# Fitting a helical minibinder to the acidic, aromatic loops of a HicB-like antitoxin

Loops that mix aromatic rings with acidic side chains pose an awkward chemical problem. The rings offer nonpolar surface to cover, but the carboxylates and backbone groups beside them need water or another polar partner. A binder has to bury the first kind of surface without stranding the second.

Such a site is found on the target here, a HicB-like antitoxin of toxin-antitoxin system domain-containing protein from Bacillota. Its partner is a helical minibinder of 81 residues.

Target sequence: MKKKEEVTITFYAAECGEFHDFGEYTKCKTLEEAYKKYQKYCKTSANMCPAIEFSIHDPESIYSDMEYPLPLSSKDRGDLELVPYYNEHPLVNEAIRQLEKLQKQQEKKKHRDVAR

Starting binder sequence: MRIPKEVKEILEKNGFEEEKVAKVVEKLELVYSEKDVKEAIAVIYLIRRKLKRLATNEKQKKAAREAFELLDELTEEVKNQ

Folding the sequences together gives this model.
Amino acid sequence: MKKKEEVTITFYAAECGEFHDFGEYTKCKTLEEAYKKYQKYCKTSANMCPAIEFSIHDPESIYSDMEYPLPLSSKDRGDLELVPYYNEHPLVNEAIRQLEKLQKQQEKKKHRDVAR
Amino acid sequence: MRIPKEVKEILEKNGFEEEKVAKVVEKLELVYSEKDVKEAIAVIYLIRRKLKRLATNEKQKKAAREAFELLDELTEEVKNQ
């Protein structure tokens, strides 16, 4: 029985997003970890335009193991339209949905904390 | 292949790590095997992003800008196949 290599996604937190060439760039174990680190950068380094990035490991794709910005919402897919492979990729879409949930959870916590 | 070779030379001459240069060149060479024009153009765009990330000092940024001219040329070659 042949076993095909699994297609996987990896997340990164970038202190300096695209068009900048310095700052921390951290490979994270989960999207939640990347989001938390991204939020930290937004507090400490907002002027460097922090970002969450992803890469897909897909040995059959020429895009394999290349980093790309992860949109924060499904309503604004940003530069995903420039890369057909990512634009409808199920792992990317799931990541965006999970990220939207994390943001909504954070908004609810923020609202409660401020009211204290 | 002229463009991958010239990019390799530019990056090596300007202090990019050998392993990282090899990976960039490998992706550039894959562009020539990709039959879908949109996919090939997209990979070139991703290579540009990778070079921006790898270039951390002024010498490397200048080298990346020289490489971008070659990447623009490759993009036009792909569009006109």

All structures and binding effects here are model predictions, and experiments might show something different. Each variant is made from, and compared with, the working design, which is the best-ranked sequence up to that point.

## The basic residues of helix 3

The first variant, p.Lys50Gly + p.Arg53Lys, is predicted to be strongly deleterious. In the starting design, binder Lys50 lies against target Met66 and forms a salt bridge with Glu67. Binder Arg53 hydrogen-bonds to the target's Cys16 backbone, touches Tyr25 and pairs with Glu53.

The variant has no reliable modelled placement on the target. Glycine removes a charge and tends to loosen helices, while lysine lacks arginine's broad hydrogen-bonding head, so either mutation could be responsible.

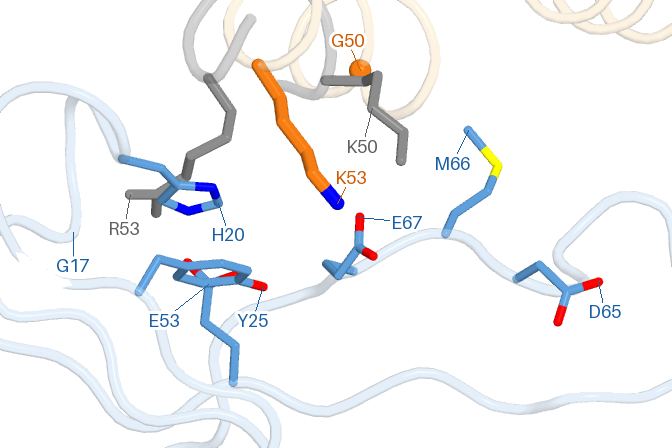
The mutations p.Lys50Gly + p.Arg53Lys, with old side chains in gray, new ones in orange and target residues, including Tyr25, Glu53, Met66 and Glu67, in blue. Here and below, any dashes link polar atoms that lie close in one sampled model; the description keeps to bonds found in a majority of the models.

For p.Arg49Tyr + p.Arg53Asn, the prediction is also strongly deleterious. Binder Arg49 starts out lying along target Tyr68 and Pro69, and both arginines form salt bridges with target Glu53. With the two replaced, no convincing complex emerges. Losing positive charge beside an acidic surface is a plausible cause, though the two effects cannot be separated.

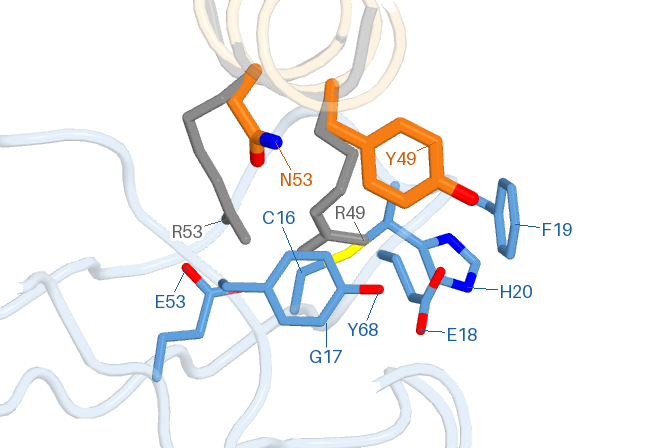
The p.Arg49Tyr + p.Arg53Asn variant laid onto the working design's pose, near target Cys16, Phe19, Glu53 and Tyr68.

## The middle of helix 3

On its own, p.Leu46Tyr is predicted to be highly deleterious. Binder Leu46 sits among target Tyr63, Met66, Tyr68 and Tyr86, and with tyrosine in its place the binding geometry becomes uncertain. An aromatic neighborhood may look inviting for another ring, but this one probably lacks the room.

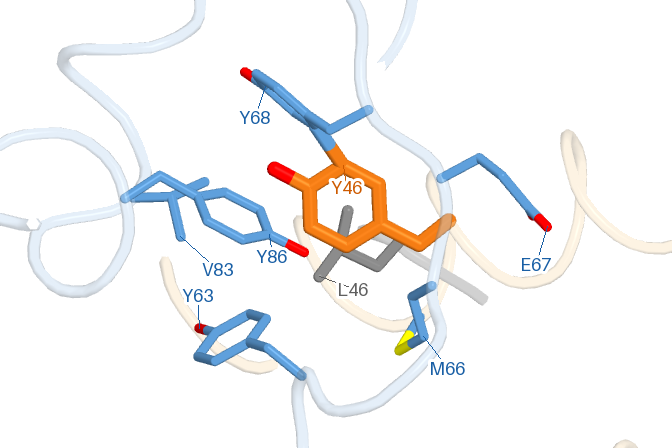
The p.Leu46Tyr mutation among target Tyr63, Met66, Tyr68 and Tyr86.

At the same position, p.Leu46Ser is predicted to be strongly beneficial. Serine gives up leucine's contacts with target Tyr63 and Tyr86, stays against Met66 and Tyr68, and adds a hydrogen bond to the Glu67 backbone. Elsewhere, binder Glu34 gains a hydrogen bond to target Tyr63, and binder Lys38 and Glu39 reach target Leu82 and Pro84, respectively. Binder Tyr45 leaves target Tyr68, and binder Arg53 loses its salt bridge to target Glu53.

These scattered changes suggest that a small polar residue lets the helix settle differently against the loop. Ser46 enters the working design.

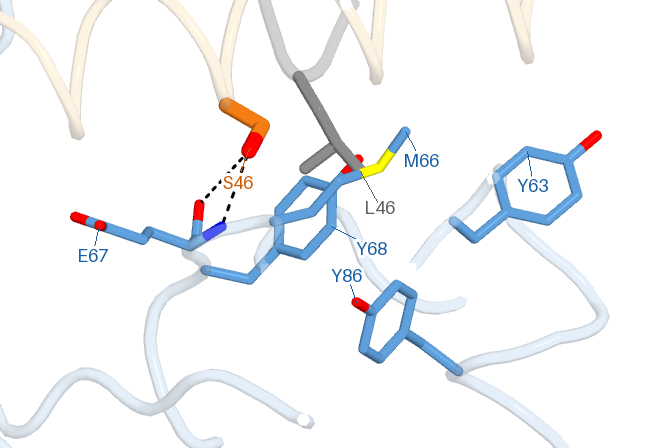
The p.Leu46Ser mutation beside target Met66, Glu67 and Tyr68.

The combination p.Lys20Asp + p.Tyr45Asp is predicted to be beneficial. Binder position 20 has no lasting contact with the target before or after. Binder Tyr45 now rests against target Phe19 and Asp79, and aspartate keeps the Phe19 contact while bringing its negative charge close to Asp79. Binder Lys52 gains contact with target Phe22, binder Phe68 loses it, and binder Arg48 drops a hydrogen bond to target His20.

Neighboring like charges would normally be a cost, so the contacts do not readily explain the gain. Neither mutation can take the credit alone, and both are carried forward.

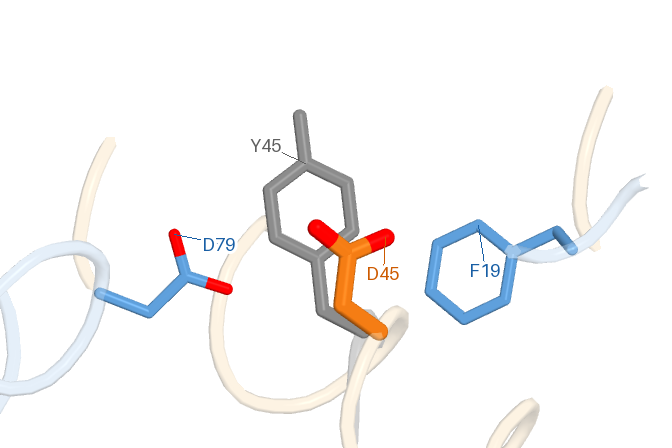
The p.Tyr45Asp mutation with target Phe19 and Asp79.

## Along the target loop from Ile62 to Glu67

In helix 2, p.Lys27Glu is predicted to be neutral. Binder Lys27 hydrogen-bonds to the backbone of target Ile62 and Ser64 and leans on Met66. Glutamate retains only the Met66 contact, but binder Lys23 picks up a hydrogen bond to the target's Ser64 backbone and touches Asp65. That compensation may be why the charge reversal is tolerated. The working design keeps Lys27.

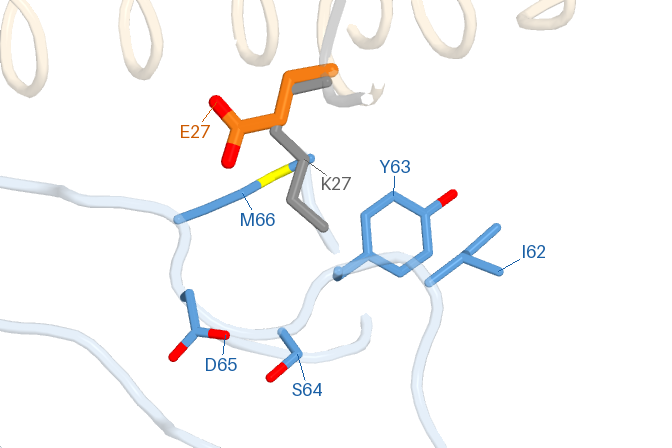
The p.Lys27Glu mutation alongside target Ile62, Ser64, Asp65 and Met66.

Together, p.Lys50Ala + p.Ala64Val are predicted to be severely deleterious. Binder Lys50 hydrogen-bonds to the target's Asp65 backbone and pairs with Glu67, while binder Ala64, on helix 4, touches target Phe22. The variant cannot be placed with confidence. Alanine cannot supply lysine's polar interactions, and branched valine may crowd the ring. Both variants that remove Lys50 fare badly, but each carries a second mutation.

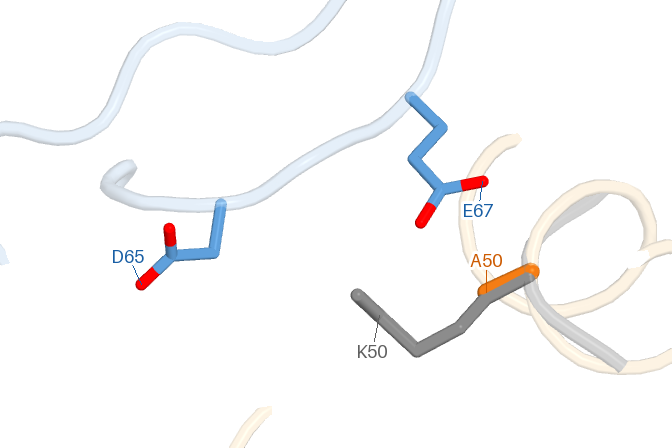
The p.Lys50Ala mutation overlaid on the working design's pose, with target Asp65 and Glu67.

The substitution p.Leu30Val is predicted to be deleterious. Binder Leu30 spans target Ile62 and Tyr63, whereas the shorter valine reaches only Ile62. Binder Glu34 also stops resting against target Tyr63, and new contacts from binder Phe68 to target His20 and Phe22 do not make up the difference. Leucine's reach seems to matter for covering this nonpolar patch, and it stays.

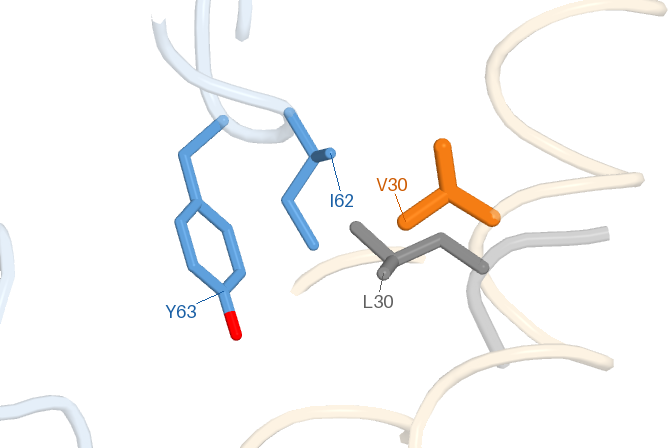
The p.Leu30Val mutation facing target Ile62 and Tyr63.

## Helices 3 and 4 against the target's rings

The variant p.Ser46His + p.Lys52Leu is predicted to be strongly deleterious. In the working design, binder Lys52 lies among target Phe19, Phe22 and Tyr25, hydrogen-bonding to Tyr25 and to the backbone of Cys16, Glu18 and Asp21. Lysine suits such a pocket because its hydrocarbon stem can lie against rings while its ammonium tip donates hydrogen bonds.

No dependable bound arrangement is found for the variant. Leucine has no polar tip, and histidine may be too large for serine's place beside target Met66 and Tyr68, so both could contribute.

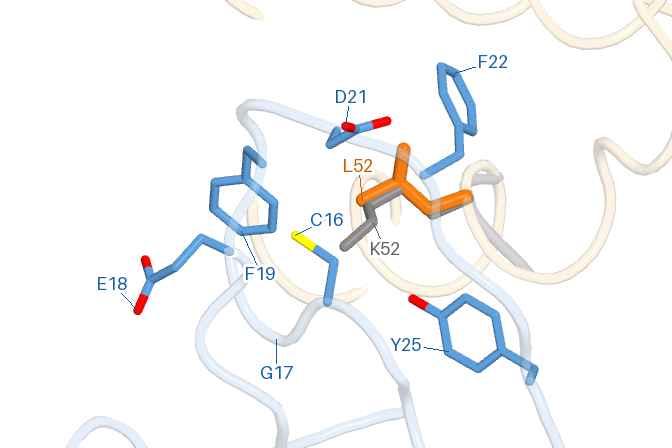
The p.Lys52Leu mutation superimposed on the working design's pose, among target Cys16, Glu18, Phe19, Asp21, Phe22 and Tyr25.

A large deleterious effect is predicted for p.Arg49Tyr + p.Lys52Phe. Binder Arg49 now stretches across target Phe19, Glu67, Tyr68 and Pro69, linking the two loops, while binder Lys52 fills the neighboring pocket. With rings at both positions, the binder's placement is unresolved. Rigid, uncharged side chains probably cannot reproduce what these flexible cations do, although the pair does not reveal which loss matters more.

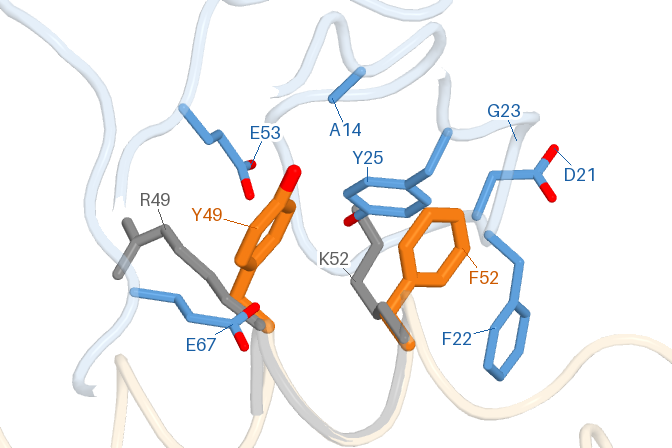
The p.Arg49Tyr + p.Lys52Phe variant laid onto the working design's pose, near target Asp21, Phe22, Tyr25, Glu53 and Glu67.

The single mutation p.Lys52Glu is predicted to be highly deleterious. It yields no trustworthy complex, and this time the effect belongs to binder position 52 alone. Glutamate cannot donate lysine's hydrogen bonds to the target backbone, and it would bring negative charge into a loop that already holds Glu18 and Asp21. The pocket appears to need a positively charged donor.

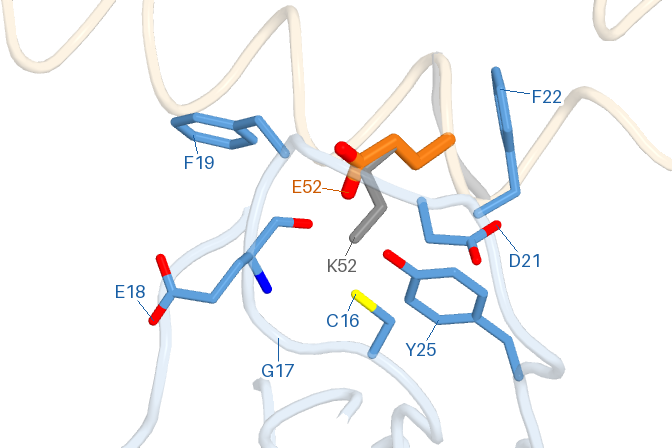
The p.Lys52Glu mutation overlaid on the working design's pose, with target Cys16, Glu18, Asp21 and Tyr25.

With p.Leu51Phe + p.Lys61Tyr, the predicted effect is strongly deleterious. Binder Leu51 only grazes target Phe22, while binder Lys61 rests against that ring from helix 4. The variant has no well-defined position on the target, and these modest contacts do not explain so large a penalty. The added rings might crowd target Phe22 or disturb how the binder's own helices fit together.

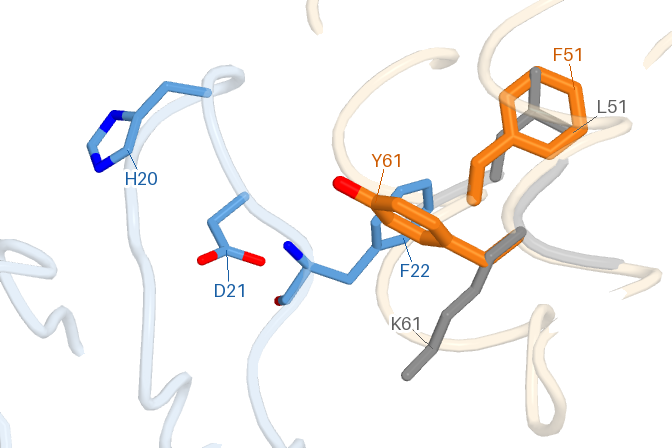
The p.Leu51Phe + p.Lys61Tyr variant set onto the working design's pose, beside target His20, Asp21 and Phe22.

By itself, p.Arg49Phe is predicted to be severely deleterious. The arginine's contacts with target Phe19, Glu67, Tyr68 and Pro69 give way to a complex too uncertain to interpret. This isolates binder position 49 and agrees with both variants that put tyrosine there. Arginine has no salt bridge in the working design, so its length and flexibility may matter as well as its general attraction to an acidic surface.

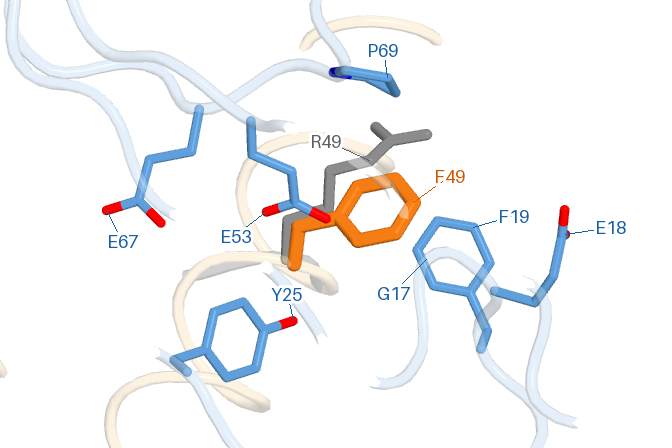
The p.Arg49Phe mutation superimposed on the working design's pose, near target Phe19, Glu53, Glu67 and Pro69.

The pairing p.Ala42Trp + p.Ala64Trp is predicted to be strongly deleterious. Binder Ala42 comes close enough to hydrogen-bond through its backbone to target Tyr68, and binder Ala64 meets target Phe22. No credible binding mode remains with the tryptophans. Interface alanines often mark places of close approach, and an indole at either one could hold the proteins apart.

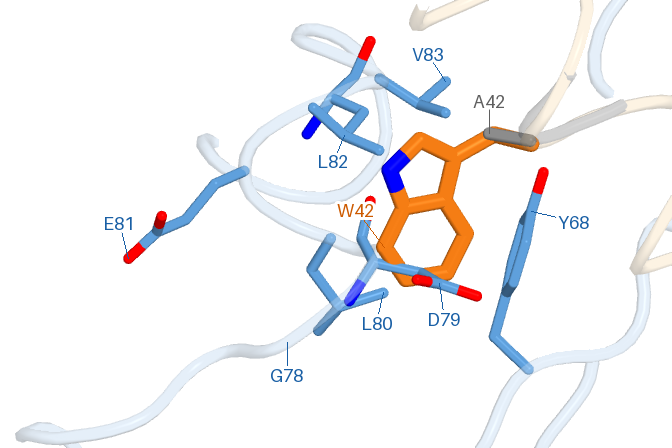
The p.Ala42Trp mutation laid onto the working design's pose, with target Tyr68, Asp79, Leu82 and Val83.

## On either side of target Met66

Back on helix 2, p.Lys27His is predicted to be beneficial. Histidine keeps the hydrogen bond to the target's Ser64 backbone and the contact with Met66, but loses the bond to Ile62. Binder Lys23 now lies against target Asp65 and forms a salt bridge with it.

Both glutamate and histidine at position 27 bring Lys23 into play. Histidine may do better because it holds target Ser64 itself while Lys23 makes a charge pair. His27 joins the working design.

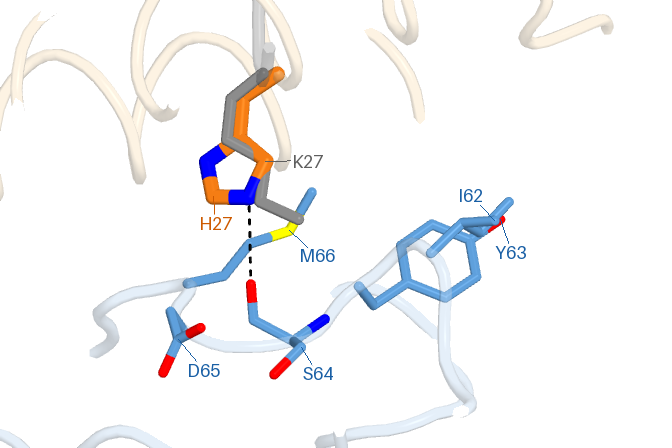
The p.Lys27His mutation alongside target Ile62, Ser64, Asp65 and Met66.

In helix 3, p.Ser46Gln is predicted to be strongly deleterious. Like serine, glutamine touches target Met66 and Tyr68 and hydrogen-bonds to the Glu67 backbone, and it adds a bond to Tyr86. Binder Arg49 gains a salt bridge to target Glu53 but loses contact with Tyr68.

The contacts alone do not account for the drop. Size is the likeliest explanation, since serine outranks leucine and every other larger residue tried here belongs to a poorly ranked variant. Ser46 stays.

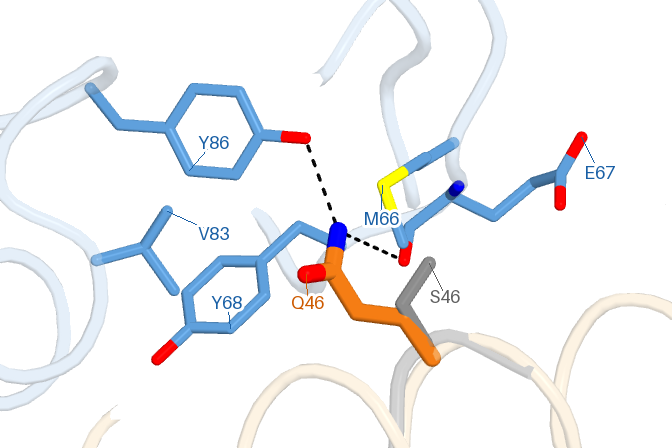
The p.Ser46Gln mutation among target Met66, Glu67, Tyr68 and Tyr86.

## The whole interface

The best design overall carries p.Lys20Asp + p.Lys27His + p.Tyr45Asp + p.Leu46Ser. Relative to the start, this set is predicted to be strongly beneficial, and its interface is modelled with confidence.

Final binder sequence: MRIPKEVKEILEKNGFEEEDVAKVVEHLELVYSEKDVKEAIAVIDSIRRKLKRLATNEKQKKAAREAFELLDELTEEVKNQ

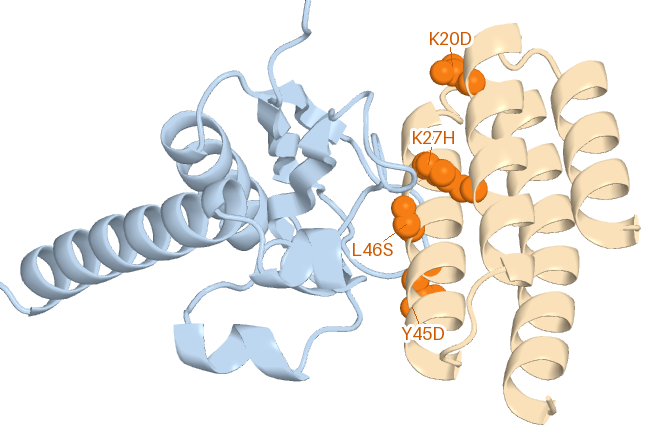
The whole final complex, with the target in pale blue, the binder in pale orange and side chains that differ from the start as orange spheres.

The predictions favor a binder whose helix 3 carries the interface, with a small polar serine at position 46 and long cationic side chains beyond it. Lys52 bonds to the target backbone amid aromatic rings, and Arg49 spans the two loops. Single mutations support all three choices. Binder Lys50 and Arg53 both pair with target Glu67 and look worth keeping, as do the small Ala42 and Ala64, though that evidence comes only from paired mutations. Likewise, Asp20 and Asp45 are supported only as a pair.

On helix 2, the predictions favor histidine at position 27, facing the target's Ser64 backbone, and leucine at 30, covering target Ile62 and Tyr63. They disfavor a shorter side chain at 30, bulk at 46, an aromatic ring at 49 and negative charge at 52. For all its exposed rings, this target is predicted to prefer close approach, backbone hydrogen bonds and flexible positive side chains over large aromatics added to helix 3.